# A minibinder against vacuolar protein sorting-associated protein 28 homolog

The binder covered a helical surface on vacuolar protein sorting-associated protein 28 homolog, from Protostomia. Aliphatic and aromatic side chains formed the middle of this surface, with charged and polar residues around them. The binder was a 64-residue minibinder of two helices joined by a short loop. All structures and outcomes described here were predicted by computation and have not been verified by measurement.

Target sequence: MCKYKMDCPAALERIKEGRPITIKDDKMNISKSIADFVSLSITVMDKLRMDMHAVDQIYPDLKELYEIMSRLSILPSDFEGRDKVKCWIDKLDGMTASDVLSESESRQLVFDIESSYNAFDRVLHTSS

Starting binder sequence: MDAEELLPELRERFAKLQRRLQRMARRSNRRERRRVRRYIRRAMRILEIIMDIAMEAIDDEDDP

Predicted complex (target, then binder):
């Protein structure tokens, strides 16, 4: 095999190697995902505050937020922050990339992202 | 990425985040600066949790 951890296209899953995921690896993945969520949430709020309201500037970030929350097992299956982001993704799916959010939509999105961030913070403090 | 690389990466991520938040606050009116300060406080609390998780991963590696 080419270098195992190098950008090998056959990404070597631990299952393929017959080794179980360790507690250490799980904690590292959780830590990275939490950091990604925090960074991305603030990035979206920063973009909206700088009047970057175009769909193509916001939509990819929302999809990534949703993906991060979907892989974080510490979040409940009915986590309200995930649902709020999903609703916005569905709304933006009906728009074109060059569309822009109205001022009221932008304010609501900021509010919803902030609410998701606060809810996430509450889960972390209950789970730790 | 192994556990020893994780802590420096997290510190750098949060340093960048703090700089972005400070820039956001400088551009903001008084009401918005209060909101940004809340963002910063929550981010710092979350960082503490992340650092604790990462330190446990390192400690587990050192304890056979």
């Amino acid at each position: 095999m080419c270098k195992y951890k190098m950008d090998c296209p056959a990404a070597l899953e631990r299952i393929k190697e017959g080794r179980p995921i360790t507690i250490k690896d799980d904690k590292m993945n959780i830590s990275k995902s939490i950091a990604d969520f925090v960074s991305l949430s603030i990035t979206v709020m920063d973009k909206l505050r700088m009047d970057m309201h175009a769909v193509d500037q916001i939509y990819p970030d929302l999809k990534e937020l949703y993906e991060i929350m979907s892989r974080l097992s510490i979040l409940p299956s009915d986590f309200e922050g995930r649902d709020k982001v999903k609703c916005w993704i569905d709304k933006l799916d009906g728009m074109t990339a060059s569309d822009v959010l109205s001022e009221s939509e932008s304010r609501q999105l900021v509010f919803d992202i902030e609410s998701s961030y606060n809810a996430f913070d509450r889960v972390l403090h209950t789970s730790s | 990425m192994d556990a020893e690389e994780l802590l420096p990466e997290l510190r750098e991520r949060f340093a960048k985040l703090q700089r972005r938040l400070q820039r956001m606050a400088r551009r903001s009116n008084r009401r918005e600066r209060r909101r940004v300060r809340r963002y910063i406080r929550r981010a710092m609390r979350i960082l503490e949790i992340i650092m604790d998780i990462a330190m446990e991963a390192i400690d587990d590696e050192d304890d056979p």

Each candidate was made by mutating the best binder so far, called the parent, and was compared with it. The starting design was the first parent.

Candidate 1. Model output for Leu6→Thr indicated impaired binding to the target. Leu6, in the binder's first helix, had rested against target Met28 and Lys32. Threonine is shorter, more polar and less suited to a helix, so it probably covered those side chains less well. The variant could not be placed reliably on the target and was dropped.

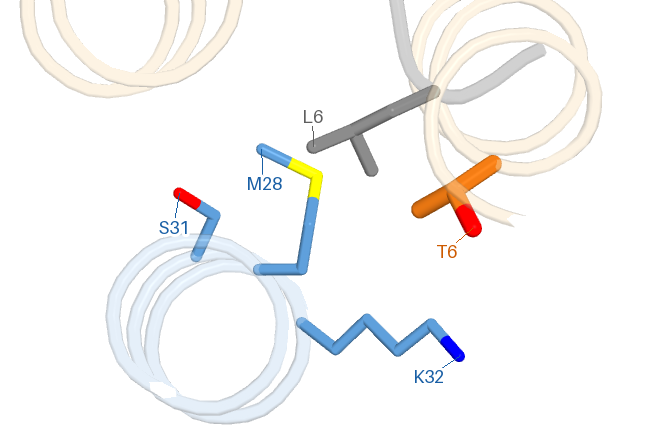
Binder Leu6→Thr, with the old side chain in gray, the new one in orange, and target Met28, Ser31 and Lys32 in blue. Only one of the repeated predictions is pictured each time, with dashes for its possible hydrogen bonds; the text goes by what most predictions agree on, which may be fewer bonds.

Candidate 2. When Leu17→Tyr and Arg45→Ile were modeled together, the complex was destabilized. Leu17 in the first helix had touched target Ile42, while Arg45 in the second had made a salt bridge to target Asp121 and a hydrogen bond to target His125. Tyrosine may have been too bulky, and isoleucine can make neither polar bond. No dependable structure emerged, the two effects could not be separated, and the parent stayed.

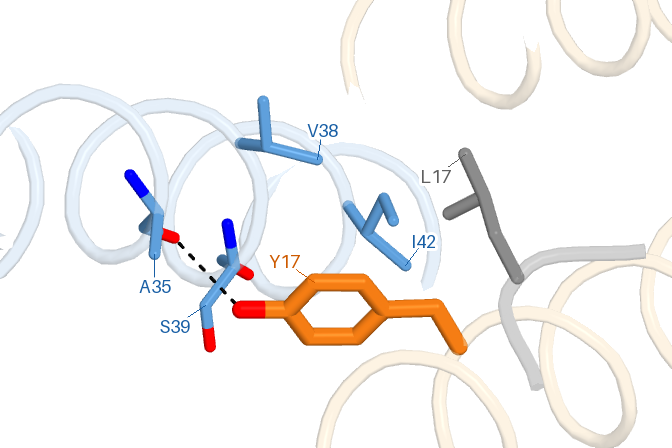
Binder Leu17→Tyr beside target Ala35, Val38, Ser39 and Ile42.

Candidate 3. In the variant with Arg20→His and Ile53→Lys, predicted recognition of the target was far poorer than in the parent. Arg20 in the first helix had lain against target Thr43 and paired with Asp46, and Ile53 in the second had leaned on target Lys27. The new arrangement was uncertain, but a short, mostly neutral histidine could have lost the salt bridge, and one lysine could have repelled the other. Neither mutation was kept.

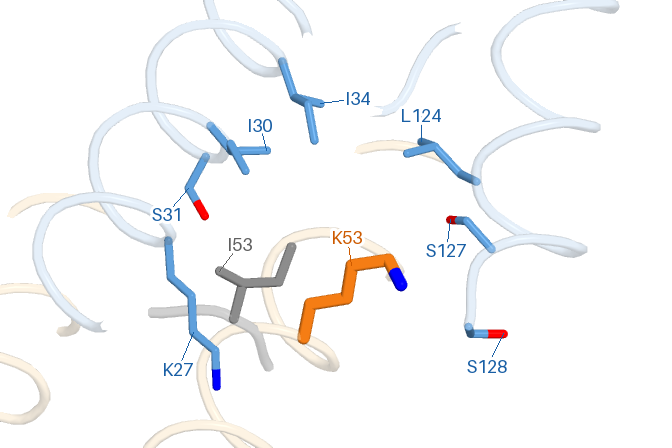
Binder Ile53→Lys among target residues including Lys27, Ser31, Ile34 and Leu124.

Candidate 4. The computed result for Glu61→Ile was weaker binding to the target. Glu61, near the end of the binder's second helix, had touched only target Lys24. Isoleucine put a branched, nonpolar group in place of an acid, but that modest contact did not readily explain the decline. The variant had no clear binding position and was set aside.

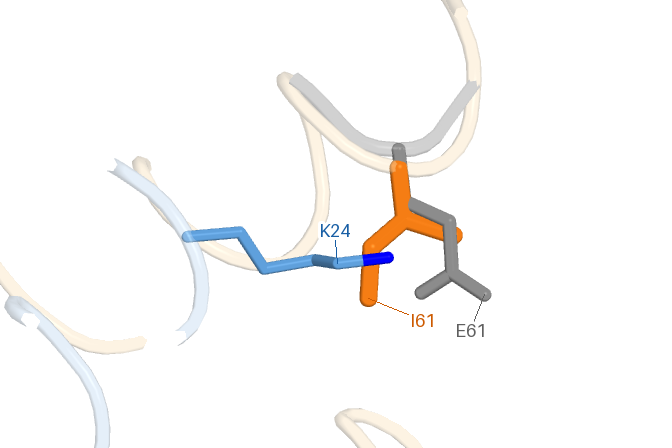
Binder Glu61→Ile near target Lys24, with the variant superimposed on the parent's pose.

Candidate 5. For Ile46→Glu with Ile50→Val, model output showed impaired binding, and the parent was retained. Both second-helix isoleucines had faced the middle of the site, Ile46 against target Val38, Tyr117 and Leu124, and Ile50 against target Ser31, Ile34 and Ala35. Burying a carboxylate is costly, and valine fills less space than isoleucine. Either could have contributed, although the new contacts were not resolved.

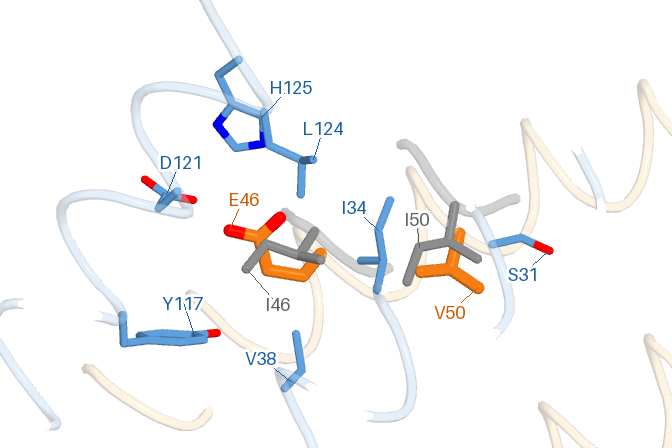
Binder Ile46→Glu and Ile50→Val with target residues including Ser31, Ile34, Val38, Tyr117 and Leu124.

Candidate 6. When Glu61→Ala was modeled, the complex was essentially unaffected. Alanine still touched target Lys24, as glutamate had. The negative charge therefore seemed dispensable, which suggested that the trouble in candidate 4 lay with isoleucine itself, perhaps its branching close to the backbone. With no clear gain, the parent kept Glu61.

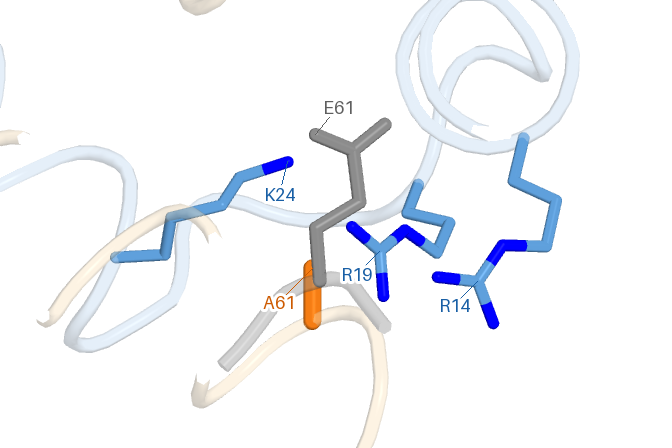
Binder Glu61→Ala near target Arg14, Arg19 and Lys24, with the parent superimposed on the variant's pose.

Candidate 7. With Met1→Glu and Ile49→Met, recognition of the target was predicted to be poorer than in the parent. Met1, at the binder's nonhelical start, had lain against target Lys32, and Ile49 in the second helix had covered target Leu124 and His125. One mutation swapped a nonpolar group for a charge, and the other a branched side chain for a flexible one. The modeled complex was too uncertain to implicate either, and the pair was dropped.

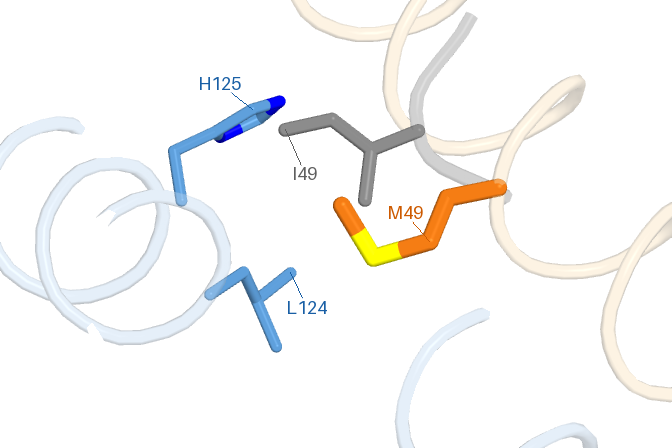
Binder Ile49→Met beside target Leu124 and His125.

Candidate 8. Computation for Arg35→Lys with Ile50→Tyr gave far weaker binding, with no trustworthy placement of the binder. In the second helix, Arg35 had formed a salt bridge with target Glu114, which lysine could in principle preserve. Ile50 had sat against target Ser31, Ile34 and Ala35, where a tyrosine ring may not have had room. Crowding was plausible, but neither mutation was tested alone, and neither was kept.

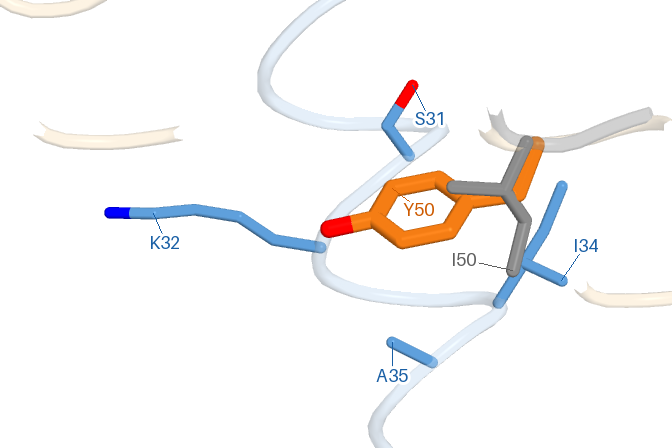
Binder Ile50→Tyr near target Ser31, Lys32, Ile34 and Ala35, with the variant superimposed on the parent's pose.

Candidate 9. Model output for Ser28→Glu indicated greatly improved binding to the target. Ser28, in the loop between the binder's helices, had only grazed target Arg49, whereas the longer, negatively charged glutamate formed a salt bridge with it. The first helix also gained contacts: binder Arg13 hydrogen-bonded to target Ser39, binder Leu17 met the same serine, and binder Arg20 settled against target Asp46. Anchoring the loop may thus have seated the whole helix better. This candidate became the parent.

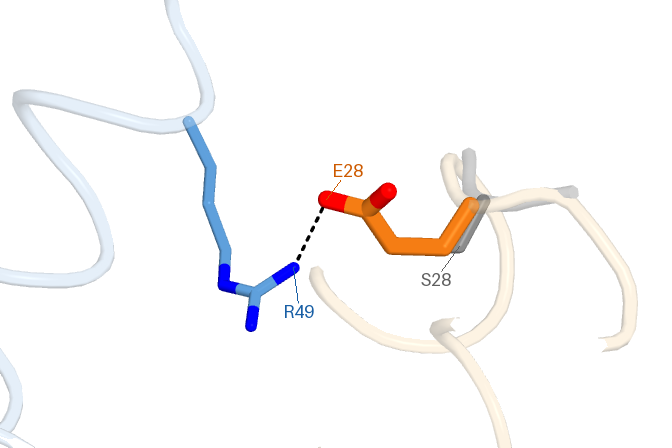
Binder Ser28→Glu beside target Arg49.

Candidate 10. When Glu61→Arg was modeled, the stability of the complex was about the same. In the new parent, binder Glu61 had formed a salt bridge with target Lys24, and arginine instead brought a like charge close to that lysine. Tolerance of this reversal suggested that the pair contributed little, perhaps because water screens charges at the edge of an interface. The mutation was not adopted.

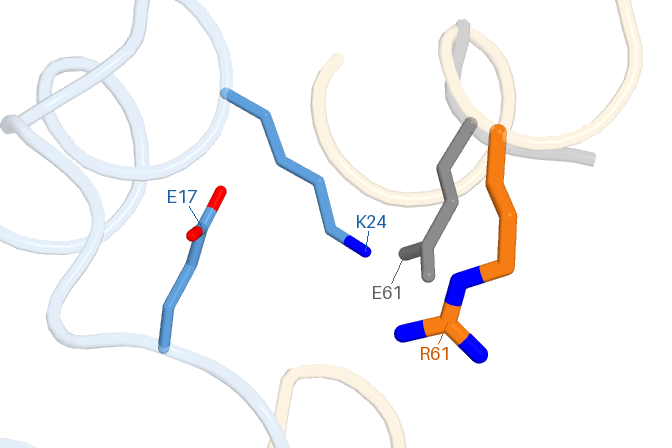
Binder Glu61→Arg near target Glu17 and Lys24.

Candidate 11. In the Arg45→Pro variant, predicted recognition was far poorer than in the parent. Binder Arg45 had paired with target Asp121 and had both touched and hydrogen-bonded to target His125. Proline offers neither polar interaction, and it lacks the backbone hydrogen needed in mid-helix, so it may also have distorted the second helix. No convincing bound structure was found, and Arg45 stayed.

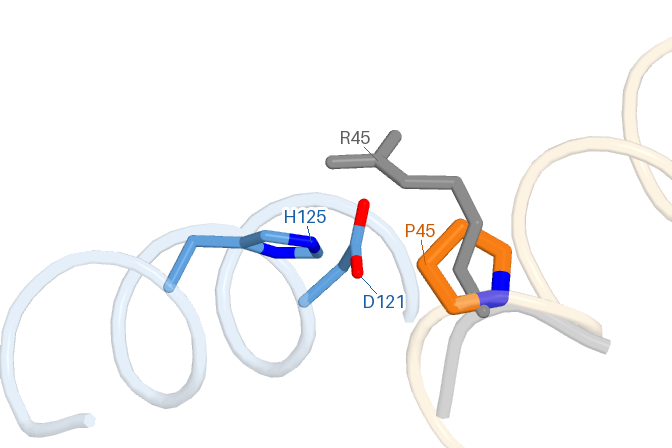
Binder Arg45→Pro beside target Asp121 and His125.

Candidate 12. The computed effect of Ile46→Leu was far weaker binding. In this parent, binder Ile46 had nestled against target Val38 and Leu124. Leucine has the same size and similar hydrophobicity but branches one carbon farther out, so side-chain shape appeared to matter here. The binder's position was too doubtful to reveal a specific clash or gap, and the mutation was discarded.

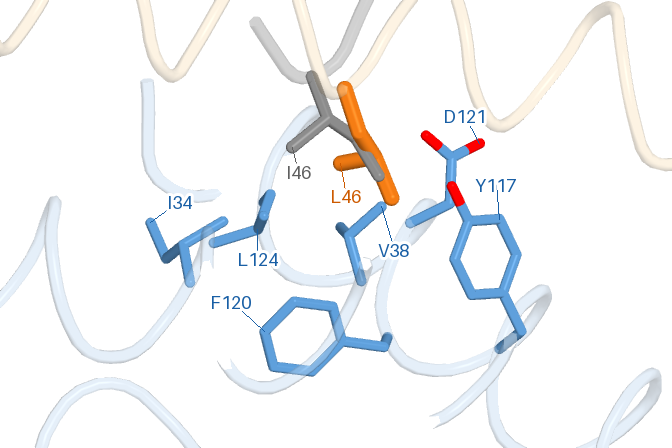
Binder Ile46→Leu among target Ile34, Val38, Tyr117, Phe120, Asp121 and Leu124.

Candidate 13. For Leu6→Trp with Arg13→His, model output showed severely impaired binding. In the first helix, Leu6 had covered target Met28 and Lys32, while Arg13 had touched target Ala35, paired with Asp36 and hydrogen-bonded to Ser39. Tryptophan may have been too large, and histidine too short and too weakly charged to replace arginine. The variant lacked a well-defined complex, neither mutation could be singled out, and the parent stood.

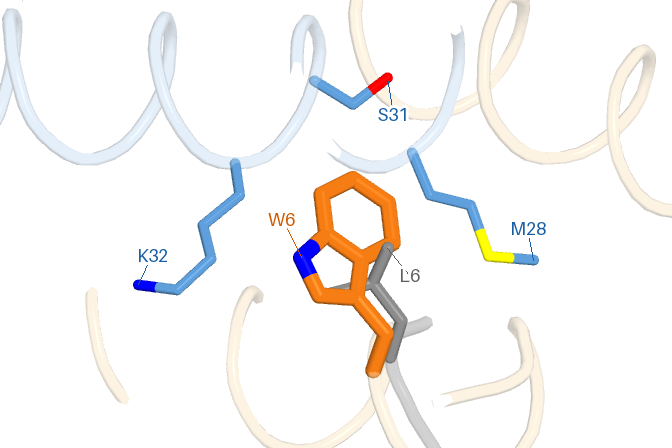
Binder Leu6→Trp beside target Met28, Ser31 and Lys32.

Candidate 14. When Met24→Lys and Tyr39→Lys were modeled, the complex was strongly destabilized, and its geometry became uncertain. Met24 in the first helix had rested on target Asp46 and Arg49. Tyr39 in the second had lain against target Met45, Glu114 and Tyr117, with hydrogen bonds to Arg49 and Glu114 and a backbone hydrogen bond to Tyr117. Losing the ring, adding positive charge near target Arg49, or both could have been responsible. The pair was rejected.

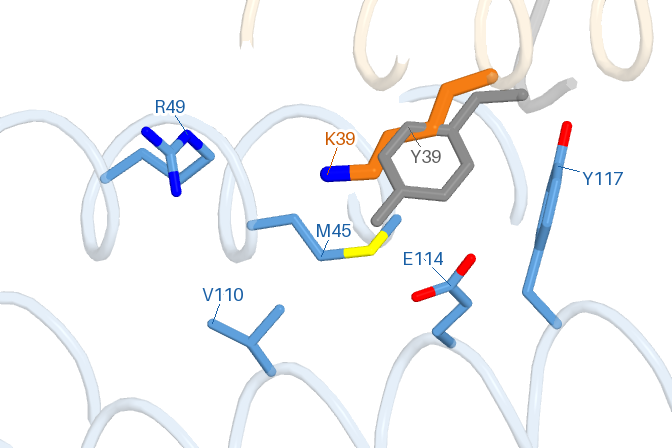
Binder Tyr39→Lys among target Met45, Arg49, Val110, Glu114 and Tyr117.

Candidate 15. In the Arg42→Lys variant, predicted recognition was roughly equal to that of the parent. Arg42, in the binder's second helix, had contacted target Tyr117, Asn118 and Asp121. Lysine still lay against Tyr117 and Asp121 and kept the hydrogen bond to Asn118, but it lost the salt bridge to Asp121. That bridge apparently added little. The parent was unchanged.

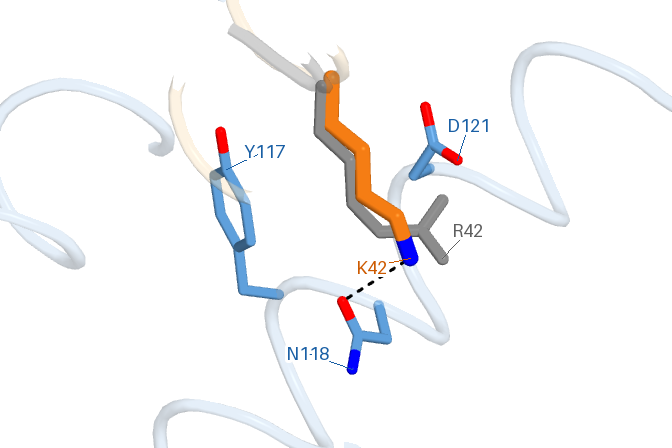
Binder Arg42→Lys beside target Tyr117, Asn118 and Asp121.

Candidate 16. Computation for Arg42→Ile with Ile49→Met gave tighter binding to the target. The binder's new Ile42 stayed against target Tyr117, Asn118 and Asp121 without arginine's hydrogen bond or salt bridge, so nonpolar contact seemed sufficient there. Binder Met49 covered target Leu124 and His125, as isoleucine had. Ile49→Met had also appeared in the poorer candidate 7, but with another partner and parent, so the gain could not be assigned to either mutation. Both were carried forward.

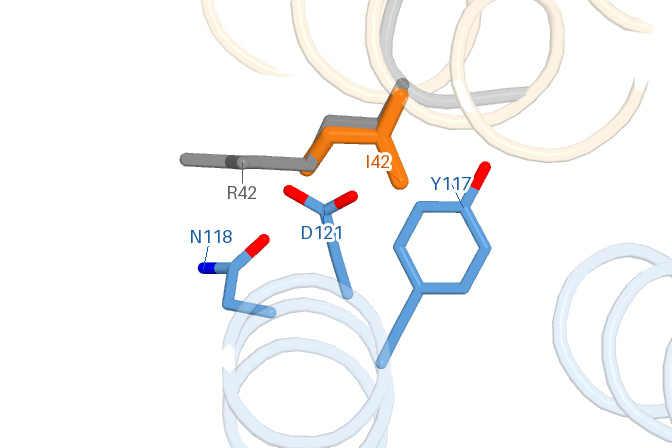
Binder Arg42→Ile beside target Tyr117, Asn118 and Asp121.

The best design overall was candidate 16, which carried Ser28→Glu, Arg42→Ile and Ile49→Met. It was predicted to bind far better than the starting design, and its interface was modeled with confidence.

Final binder sequence: MDAEELLPELRERFAKLQRRLQRMARRENRRERRRVRRYIRIAMRILEMIMDIAMEAIDDEDDP

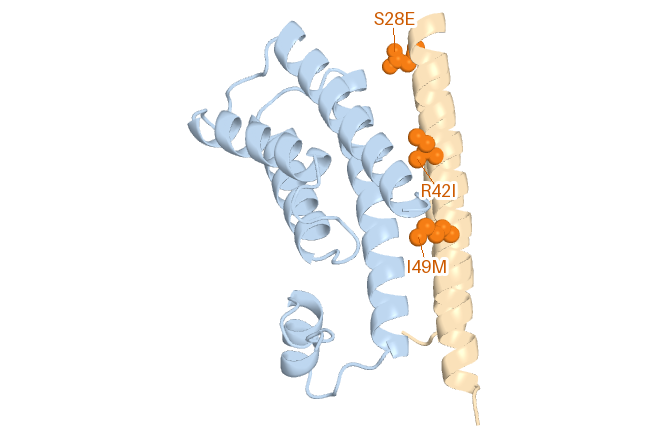
The whole final complex, with the target in pale blue, the binder in pale orange, and the mutated binder side chains Glu28, Ile42 and Met49 as orange spheres.

The predictions favored a binder with a closely fitted nonpolar center and complementary charges around it. The clearest single gain came from glutamate at binder position 28, facing target Arg49. Binder position 46, over target Val38 and Leu124, favored isoleucine even over leucine, and position 6 favored leucine against target Met28 and Lys32. Binder Leu17, Met24, Tyr39, Ile50 and Ile53 supplied further packing, although they were only ever mutated alongside another residue. Isoleucine at binder position 42 and methionine at 49 were favored as a pair.

The favored designs also kept arginines at binder positions 13, 20, 35 and 45, opposite target Asp36, Asp46, Glu114 and Asp121 respectively, though no candidate isolated the value of those charges. Salt bridges from binder positions 42 and 61 appeared dispensable. Among single mutations, the predictions argued against threonine at 6, proline at 45, leucine at 46 and isoleucine at 61. More tentatively, the paired mutations argued against large aromatic rings at binder positions 6, 17 and 50, a buried acid at 46, and lysines facing target Lys27 or Arg49.